Scientist: The surface to be covered is on FimE, the type 1 fimbriae regulatory protein of Escherichia coli. It spans helices and loops rich in arginine and histidine.

The target sequence is: MSKRRYLTGKEVQAMMQAVCYGATGARDYCLILLAYRHGMRISELLDLHYQDLDLNEGRINIRRLKNGFSTVHPLRFDEREAVERWTQERANWKGADRTDAIFISRRGSRLSRQQAYRIIRDAGIEAGTVTQTHPHMLRHACGYELAERGADTRLIQDYLGHRNIRHTVRYTASNAARFAGLWERNNLINEKLKREEV

The starting minibinder, 85 residues long, is: MTELEKIIAEINDIFPGLSLKAVEDDGKRYVDIEYQGESVRIYEEDFLELLRENGVDELDDVEEVMDVIFDNLFKLDELAEKAKQ

Structure prediction before any mutation:
């Protein structure tokens, strides 16, 4: 079968930059950023409504559609900026008042899964990613990035809404960074910084 | 239309880069999976078991099925070798 790859944070950033100046750039930038930062499935992202966002407190309520627990994630400053930019533009789109869904088509209807898949695929092509991109790769990119940042498997499982921890273990099982500092009690400085001091 | 055939049709509609087909050949049932120009054939029973092993007990969520496929590309190759025997 095909080679399996996830997107790096640099590739995700390149995808976001590739779309940001297009006619639908504010929407597409926000779509990709939220999908990546929160590991949202495309259906969860497309079901995002205004009441799920608290820009003042910097929170996003992620409703898991199938027997999952809704989770509340922090919204970072760059995410709040992207949402504000998009929603300001959204207000000027024809038919935008027909739904409270955050992501809409140019005709004001909820963005379809096919349209979202196309947006992400085309962003990857424009950014020159190694393989054809699809929403699942953004979710994996989130999981691997959290593992790189030292999040333990259970925290990643909760953040991504995995029902089976076996799916989450893939992100942490081969991550040597989780062992960094294990022998250096009361010291959060990694081996790289220690080597530089010597 | 079976539940498997319905979910396959949804997958094919949503993402043209992934194509599934339920096939019967010589009395045996298979799922053909095409992705990035490569194609494999696996027993339908093995495909359904892969889904169950990964927590997908019902064929009512296209994204869960697609997640299992993309998470298990190497396992699909193994199942394809099994099906050639």
């Amino acid at each position: 079968m095909s080679k399996r790859r996830y997107l790096t944070g640099k590739e995700v950033q390149a995808m976001m930059q590739a779309v940001c100046y297009g006619a639908t750039g504010a929407r597409d930038y926000c779509l990709i950023l939220l999908a990546y930062r929160h590991g949202m499935r495309i259906s969860e992202l497309l079901d995002l409504h205004y009441q799920d966002l608290d820009l003042n407190e910097g929170r996003i309520n992620i409703r898991r559609l199938k027997n999952g627990f809704s989770t509340v994630h922090p919204l970072r400053f760059d995410e709040r900026e992207a949402v504000e930019r998009w929603t300001q533009e959204r207000a000027n789109w024809k038919g935008a008042d027909r739904t409270d869904a955050i992501f809409i088509s140019r005709r004001g209807s909820r963005l379809s899964r096919q349209q979202a898949y196309r947006i992400i695929r085309d962003a990857g092509i424009e950014a020159g990613t190694v393989t054809q991109t699809h929403p699942h790769m953004l979710r994996h990119a989130c999981g691997y990035e959290l593992a790189e940042r030292g999040a333990d498997t259970r925290l990643i499982q909760d953040y991504l809404g995995h029902r089976n921890i076996r799916h989450t273990v893939r992100y942490t099982a081969s991550n040597a960074a989780r062992f960094a500092g294990l022998w250096e009690r009361n010291n959060l400085i990694n081996e790289k910084l220690k080597r530089e001091e010597v | 239309m079976t539940e498997l055939e319905k979910i396959i049709a949804e997958i094919n509609d949503i993402f043209p880069g992934l194509s599934l087909k339920a096939v019967e050949d010589d009395g045996k049932r298979y799922v053909d999976i095409e992705y990035q120009g490569e194609s494999v054939r696996i027993y339908e029973e093995d495909f359904l078991e892969l889904l169950r092993e990964n927590g997908v007990d019902e064929l009512d969520d296209v994204e869960e099925v697609m997640d299992v496929i993309f998470d298990n590309l190497f396992k699909l190759d193994e199942l394809a070798e099994k099906a050639k025997q």

Colleague: All the structures and binding outcomes here are computed, and none has been measured.

Scientist: Is binding worse or better with F70T, in the binder's third helix?

Colleague: Worse, by prediction, so the start remains the incumbent, our best design so far. Neither version settles into a reliable pose, so contacts cannot explain the difference.

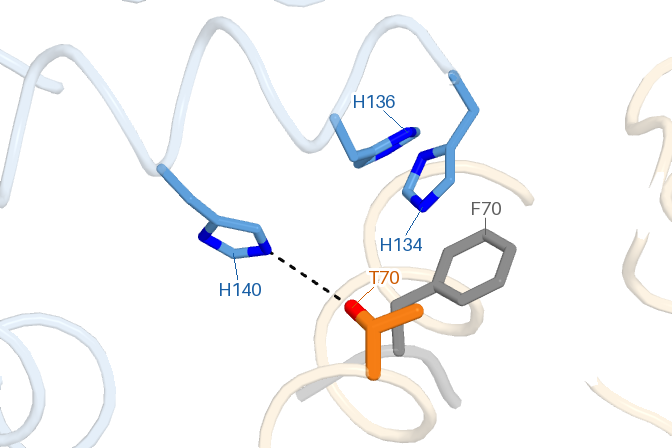
F70T, with the old side chain gray, the new one orange, and target H134, H136 and H140 blue. Throughout, dashed lines are the polar contacts of just the one model drawn; some don't hold up in repeat predictions, and the text doesn't count them.

Scientist: I need a binder at least as good as the incumbent. Does I14L, in a loop, clear that bar?

Colleague: Yes, it is predicted to surpass it, and becomes the incumbent. A credible pose appears, with L14 against target R113, Q114 and Y117. Leucine branches farther from the backbone than isoleucine, which may fit this target helix better.

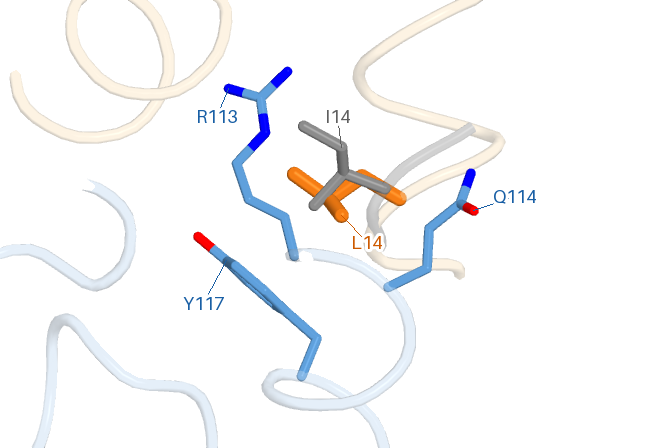
I14L beside target R113, Q114 and Y117.

Scientist: Is the design with Y35H, E38S and V40Y worse at binding than the incumbent?

Colleague: Yes, far worse in the prediction. All three original residues, on the second and third strands, lie against target M1. E38 also hydrogen-bonds to its backbone, and Y35 to target H134. The changed design has no dependable pose, and I cannot single out a cause.

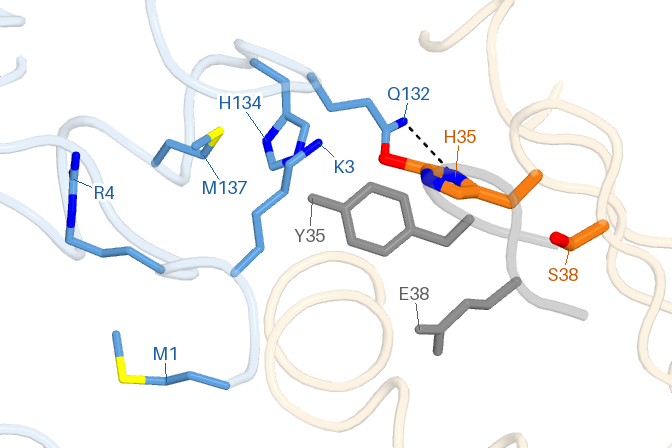
Y35H and E38S with target residues including M1, R4 and H134.

Scientist: Does D67I, in the third helix, give better affinity?

Colleague: No, predicted affinity is much poorer. D67 forms a salt bridge with target R41 and hydrogen-bonds to target H136. Isoleucine can do neither, which probably explains why the pose becomes uncertain.

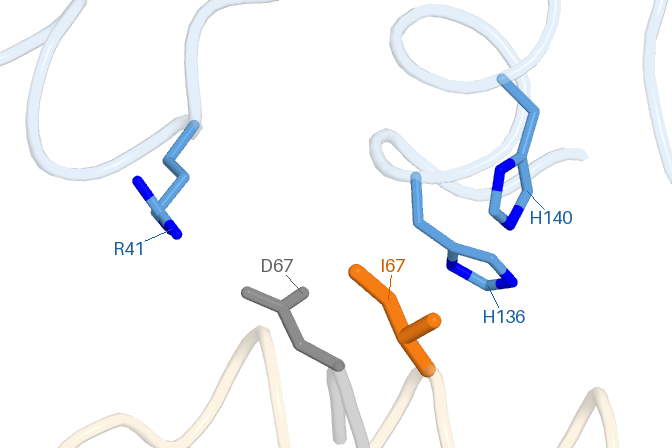
D67I beside target R41, H136 and H140.

Scientist: Is binding worse or better with E63D, in the same helix?

Colleague: Neither; it is modelled as about unchanged, so E63 stays. Glutamate hydrogen-bonds to the backbone of target I42 and S43. The shorter aspartate keeps the S43 backbone bond and adds a salt bridge to target R113 and a hydrogen bond to Y117. Elsewhere, contacts form with target S2 while binder Y35 loses its bond to H134, so gains and losses may cancel.

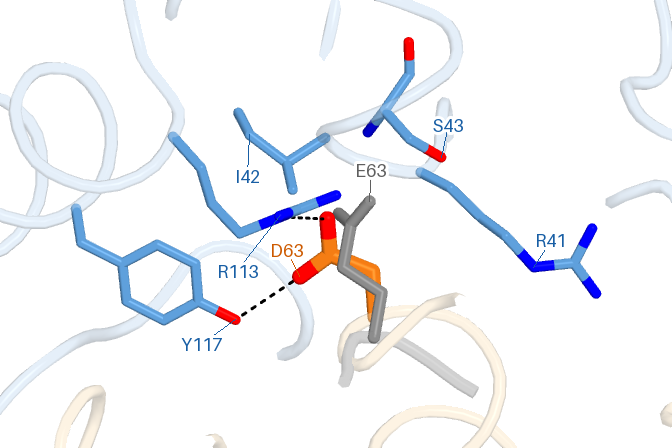
E63D among target R41, I42, S43, R113 and Y117.

Scientist: Does the loop change P16S at least match the incumbent?

Colleague: Yes, it is predicted to bind better, and is carried forward. Proline only grazes target Q132, whereas serine hydrogen-bonds to it, and binder D71 gains a bond to target H140. The hydroxyl, a less constrained backbone, or both may help.

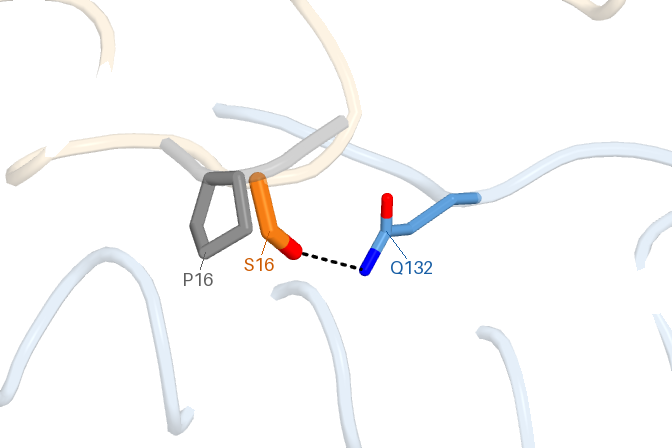
P16S beside target Q132.

Scientist: Is the design with D71L, L73Y and F74Q a worse binder?

Colleague: Yes, it is expected to be far worse. In the incumbent's third helix, D71 hydrogen-bonds to target H136 and H140, L73 rests on target M1 and R4, and F74 on target S2. No trustworthy pose remains, and this design alone cannot divide the blame.

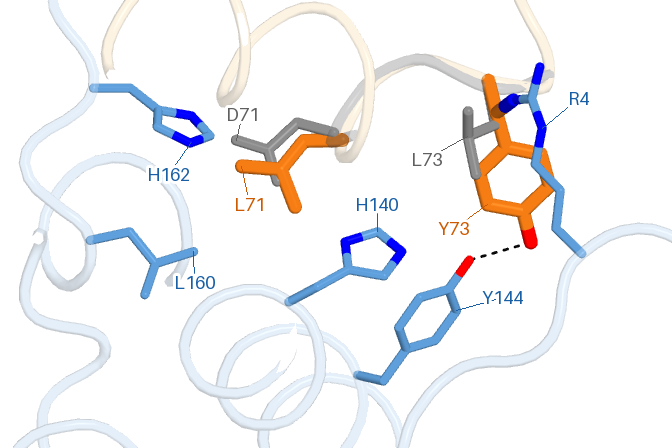
D71L and L73Y, with the old binder overlaid on the new pose, near target R4, H140, Y144, L160 and H162.

Scientist: Do I33F, Y35F and D60N together improve affinity?

Colleague: No, computed affinity falls sharply, and the pose is unresolved. On the second strand, I33 touches target M1 and Y35 hydrogen-bonds to target H134, while D60, in a loop, pairs with target K66. Added bulk, a missing hydroxyl or a lost charge could each contribute.

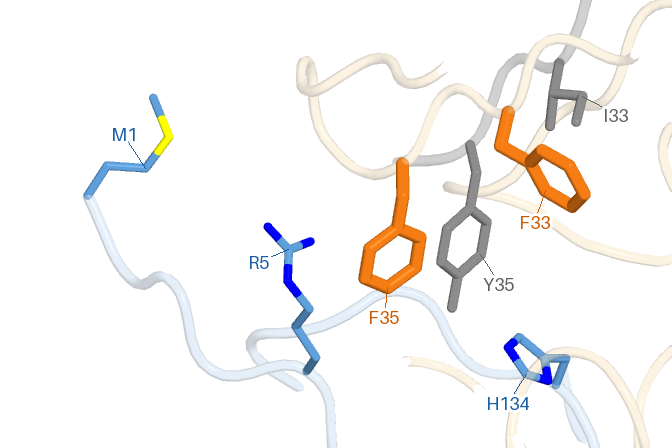
Y35F and I33F beside target M1, R5 and H134.

Scientist: Is binding worse or better with E38I, on the third strand?

Colleague: Worse, the prediction says. Glutamate hydrogen-bonds to the backbone of target M1, while isoleucine leans on target R4 instead. Binder D61 and E63 gain salt bridges to target R113, but L14 loses its contact there and D71 its bond to target H140. The new contacts apparently do not repay the losses.

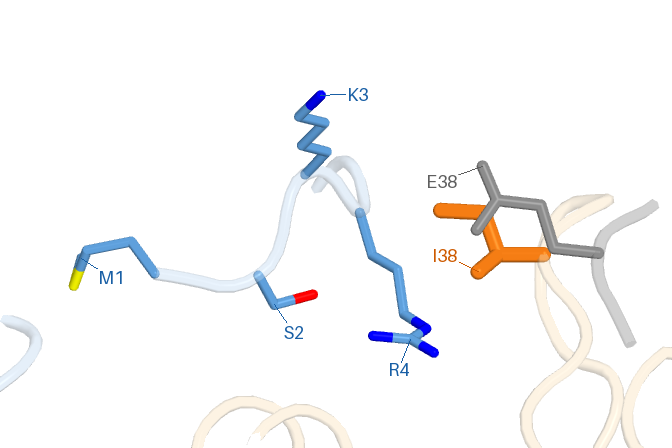
E38I beside target M1, S2, K3 and R4.

Scientist: Does L73Y alone clear the incumbent's bar?

Colleague: No, predicted binding falls far short. Leucine nestles against target M1 and R4, and with tyrosine there is no convincing pose, perhaps because the ring is too large. This change could account for the earlier triple's decline, though that does not clear D71L or F74Q.

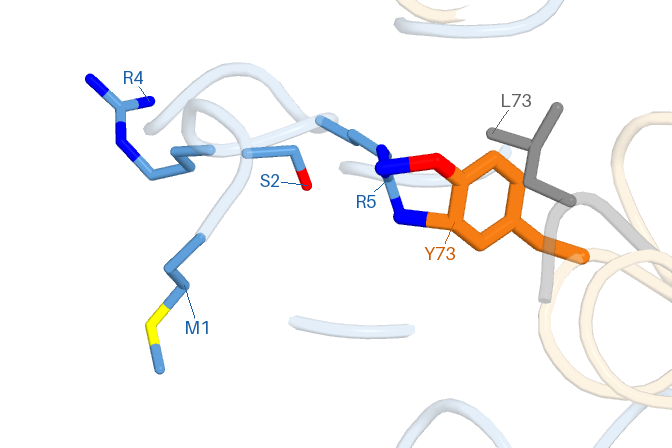
L73Y beside target M1, S2, R4 and R5.

Scientist: Is the design with F15P, E34K and F74E worse at binding?

Colleague: No, it is predicted to be far better, and all three changes enter the incumbent. In the loop, F15 lies against target Y117, Q132 and H134; P15 sits against Y117 and R118 and bonds to Q132 through its backbone. Binder S16 now meets target Y117 and H134, and the backbone of binder D13 bonds to target Q114. Position 34 still only brushes target M1, and position 74 still touches S2. That suggests the loop is responsible, but no design isolates F15P.

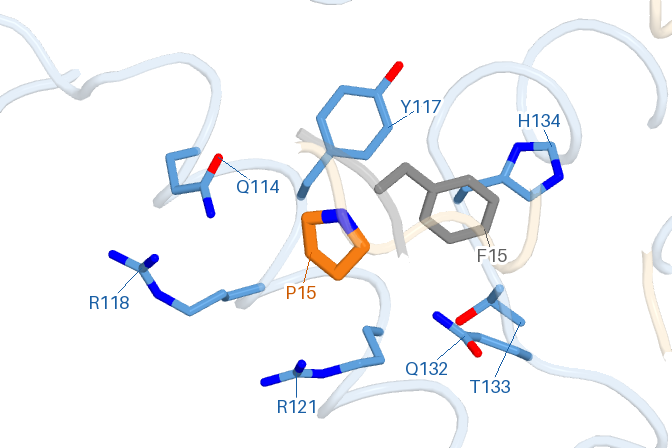
F15P with target residues including Y117, R118, Q132 and H134.

Scientist: Does S16P, restoring the original proline, now give better affinity?

Colleague: No, modelled affinity is much poorer. Serine's fit against target Y117 and H134 gives way to an uncertain pose. Consecutive prolines may overconstrain the loop, and serine is favored whichever of the two residues precedes it.

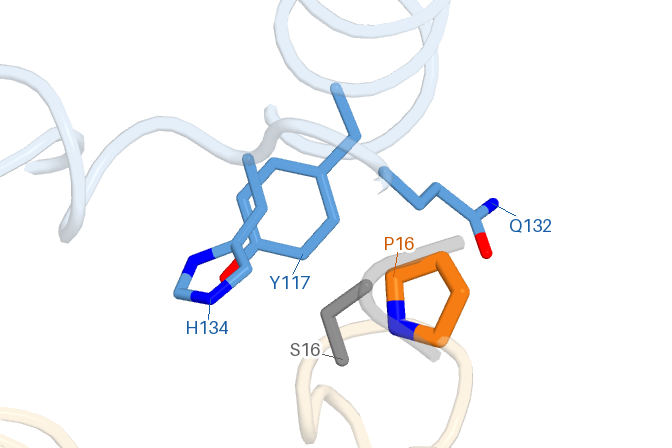
S16P beside target Y117, Q132 and H134.

Scientist: On this incumbent, is binding worse or better with E63D?

Colleague: Neither; the prediction is again about level, and E63 stays. Both acids hydrogen-bond to target S43. Aspartate trades close contact with target R41, I42 and S43 for a salt bridge to R113, so either length seems workable.

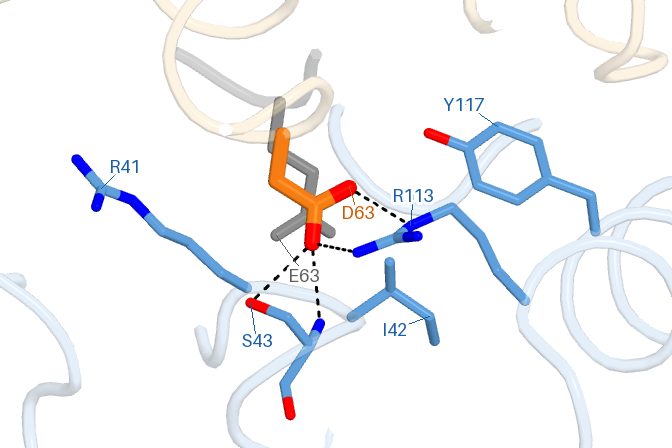
E63D with target R41, I42, S43, R113 and Y117.

Scientist: Does combining L14S, E58K and E63D give at least as good a binder?

Colleague: No, it falls far short in the prediction. S14 still touches target Y117, but replaces leucine's packing against R113 with a hydrogen bond. Loop residue 58 loses its faint contact with target K66, and D63 again bonds to target S43 and R113. Binder I33 and Y35 stop resting on target M1. Since E63D alone is neutral, suspicion falls on the other two.

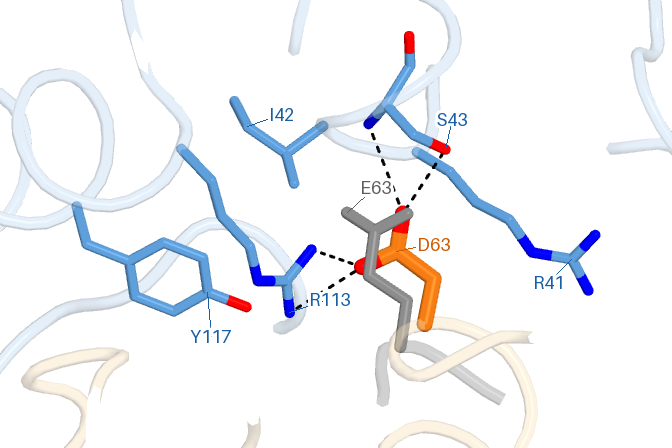
E63D within the combined design, beside target R41, I42, S43, R113 and Y117.

Scientist: Is the L14D design worse at binding than the incumbent?

Colleague: Yes, far worse as computed. Aspartate makes a salt bridge with target R113 and a hydrogen bond with Y117, the residues leucine lies against. Meanwhile, binder D13 and P15 lose their backbone bonds to target Q114 and Q132. Nonpolar packing seems to seat this loop better than charge pairing does.

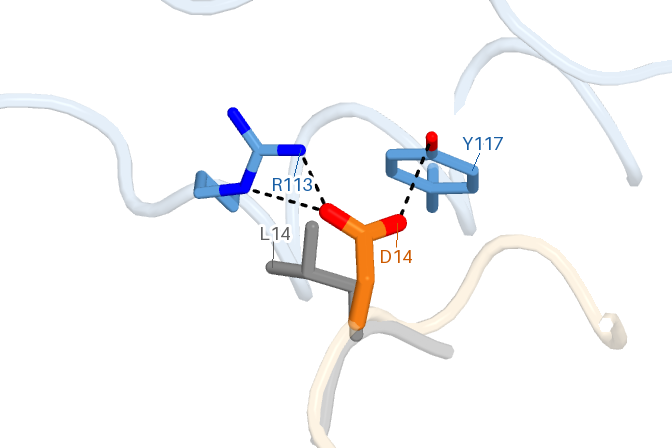
L14D, with the old binder overlaid on the new pose, beside target R113 and Y117.

Scientist: Does L14S by itself improve affinity?

Colleague: No, expected affinity is much poorer, with no reliable pose. Serine is probably too small and polar to replace leucine against target R113 and Y117. It could explain the decline of the triple containing it, leaving the effect of E58K unknown.

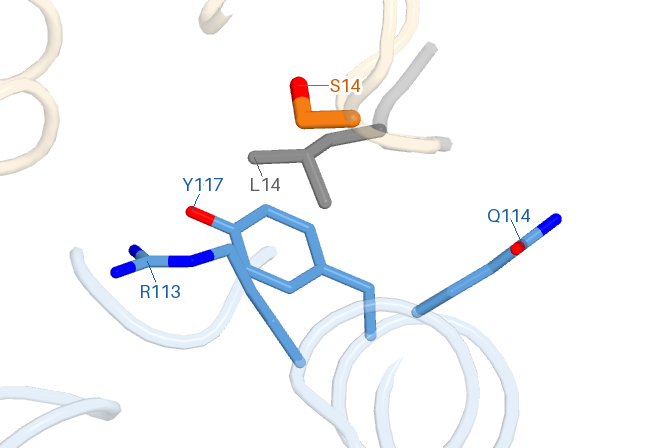
L14S beside target R113, Q114 and Y117.

Scientist: Is binding worse or better with P15L, D71F and E74A?

Colleague: Far worse, by prediction, and the binder sits differently. D71 hydrogen-bonds to target H136, whereas F71 lies against target R121, Q132, T133 and H134. Neither L15 nor A74 holds a steady contact, giving up target Y117, R118 and S2. The new ring may draw the binder out of place, but the three effects cannot be separated.

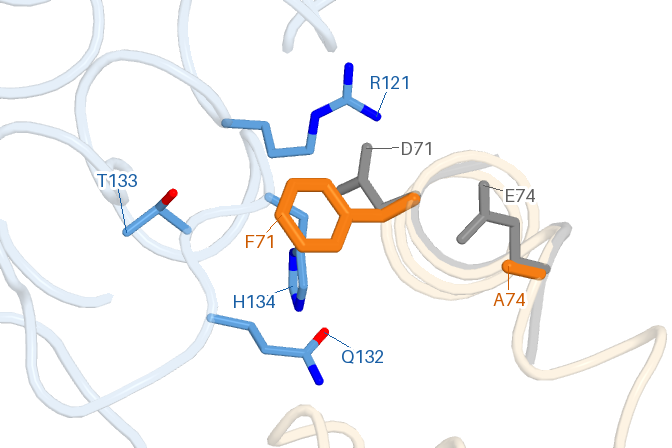
D71F and E74A, with the old binder overlaid on the new pose, near target R121, Q132, T133 and H134.

Scientist: Does the design with P15M, S39T and E58K meet the incumbent's standard?

Colleague: No, its predicted binding falls short. M15 touches target Y117 and H134 but lacks proline's contacts with R118 and Q132. It may displace binder S16, which leaves Y117 and H134 to bond with Q132. T39 and K58 lose marginal contacts with target M1 and K66, and either could share the blame.

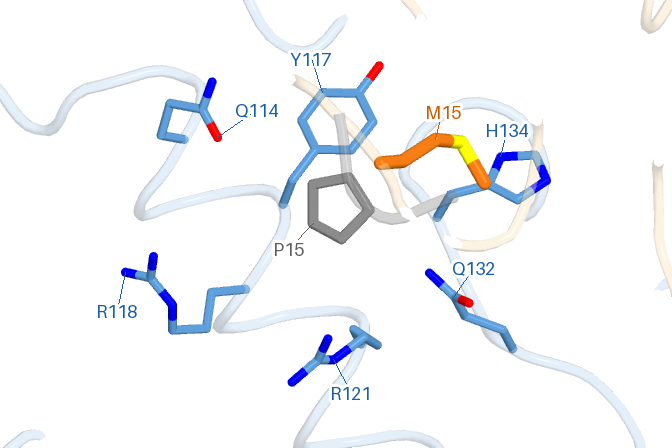
P15M with target residues including Y117, R118, Q132 and H134.

Scientist: Which design is best overall?

Colleague: The one carrying I14L, F15P, P16S, E34K and F74E. It has a confidently modelled interface and is predicted to bind far better than the start.

Its sequence is: MTELEKIIAEINDLPSGLSLKAVEDDGKRYVDIKYQGESVRIYEEDFLELLRENGVDELDDVEEVMDVIFDNLEKLDELAEKAKQ

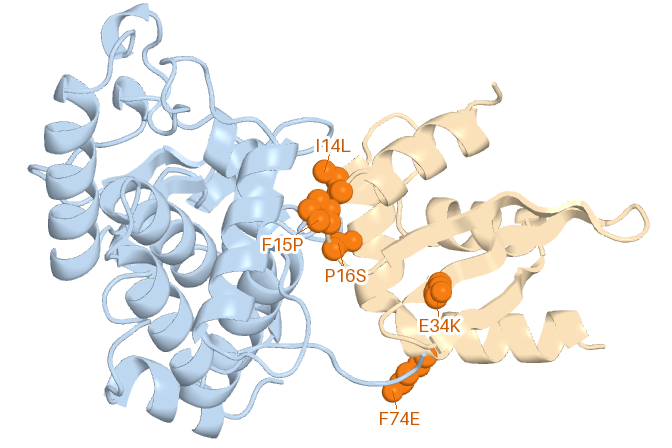
The whole final complex, with the target pale blue, the binder pale orange, and side chains that differ from the start as orange spheres.

Scientist: What does this target want from a binder?

Colleague: The predictions favor a loop fitted around target Y117. That means leucine at binder position 14, serine rather than proline at 16, and probably proline at 15, although that change is never seen alone.

Along the third helix, they favor acids facing the target's basic and polar groups: aspartate at 67 for target R41, and either glutamate or aspartate at 63 for target S43. Binder F70 lies against target H134 and H136 in the final model and is preferred to threonine. Binder D60 and D71 meet target K66 and H136, though they are changed only in combinations.

Around target M1, they favor glutamate at binder position 38 to bond with the backbone and leucine at 73 for packing, alongside binder I33, Y35, V40 and D77.

They disfavor serine or aspartate at 14, tyrosine at 73, and a nonpolar replacement for the acids at 38 or 67. Even on this basic surface, an added salt bridge to target R113 does not by itself promise better predicted binding.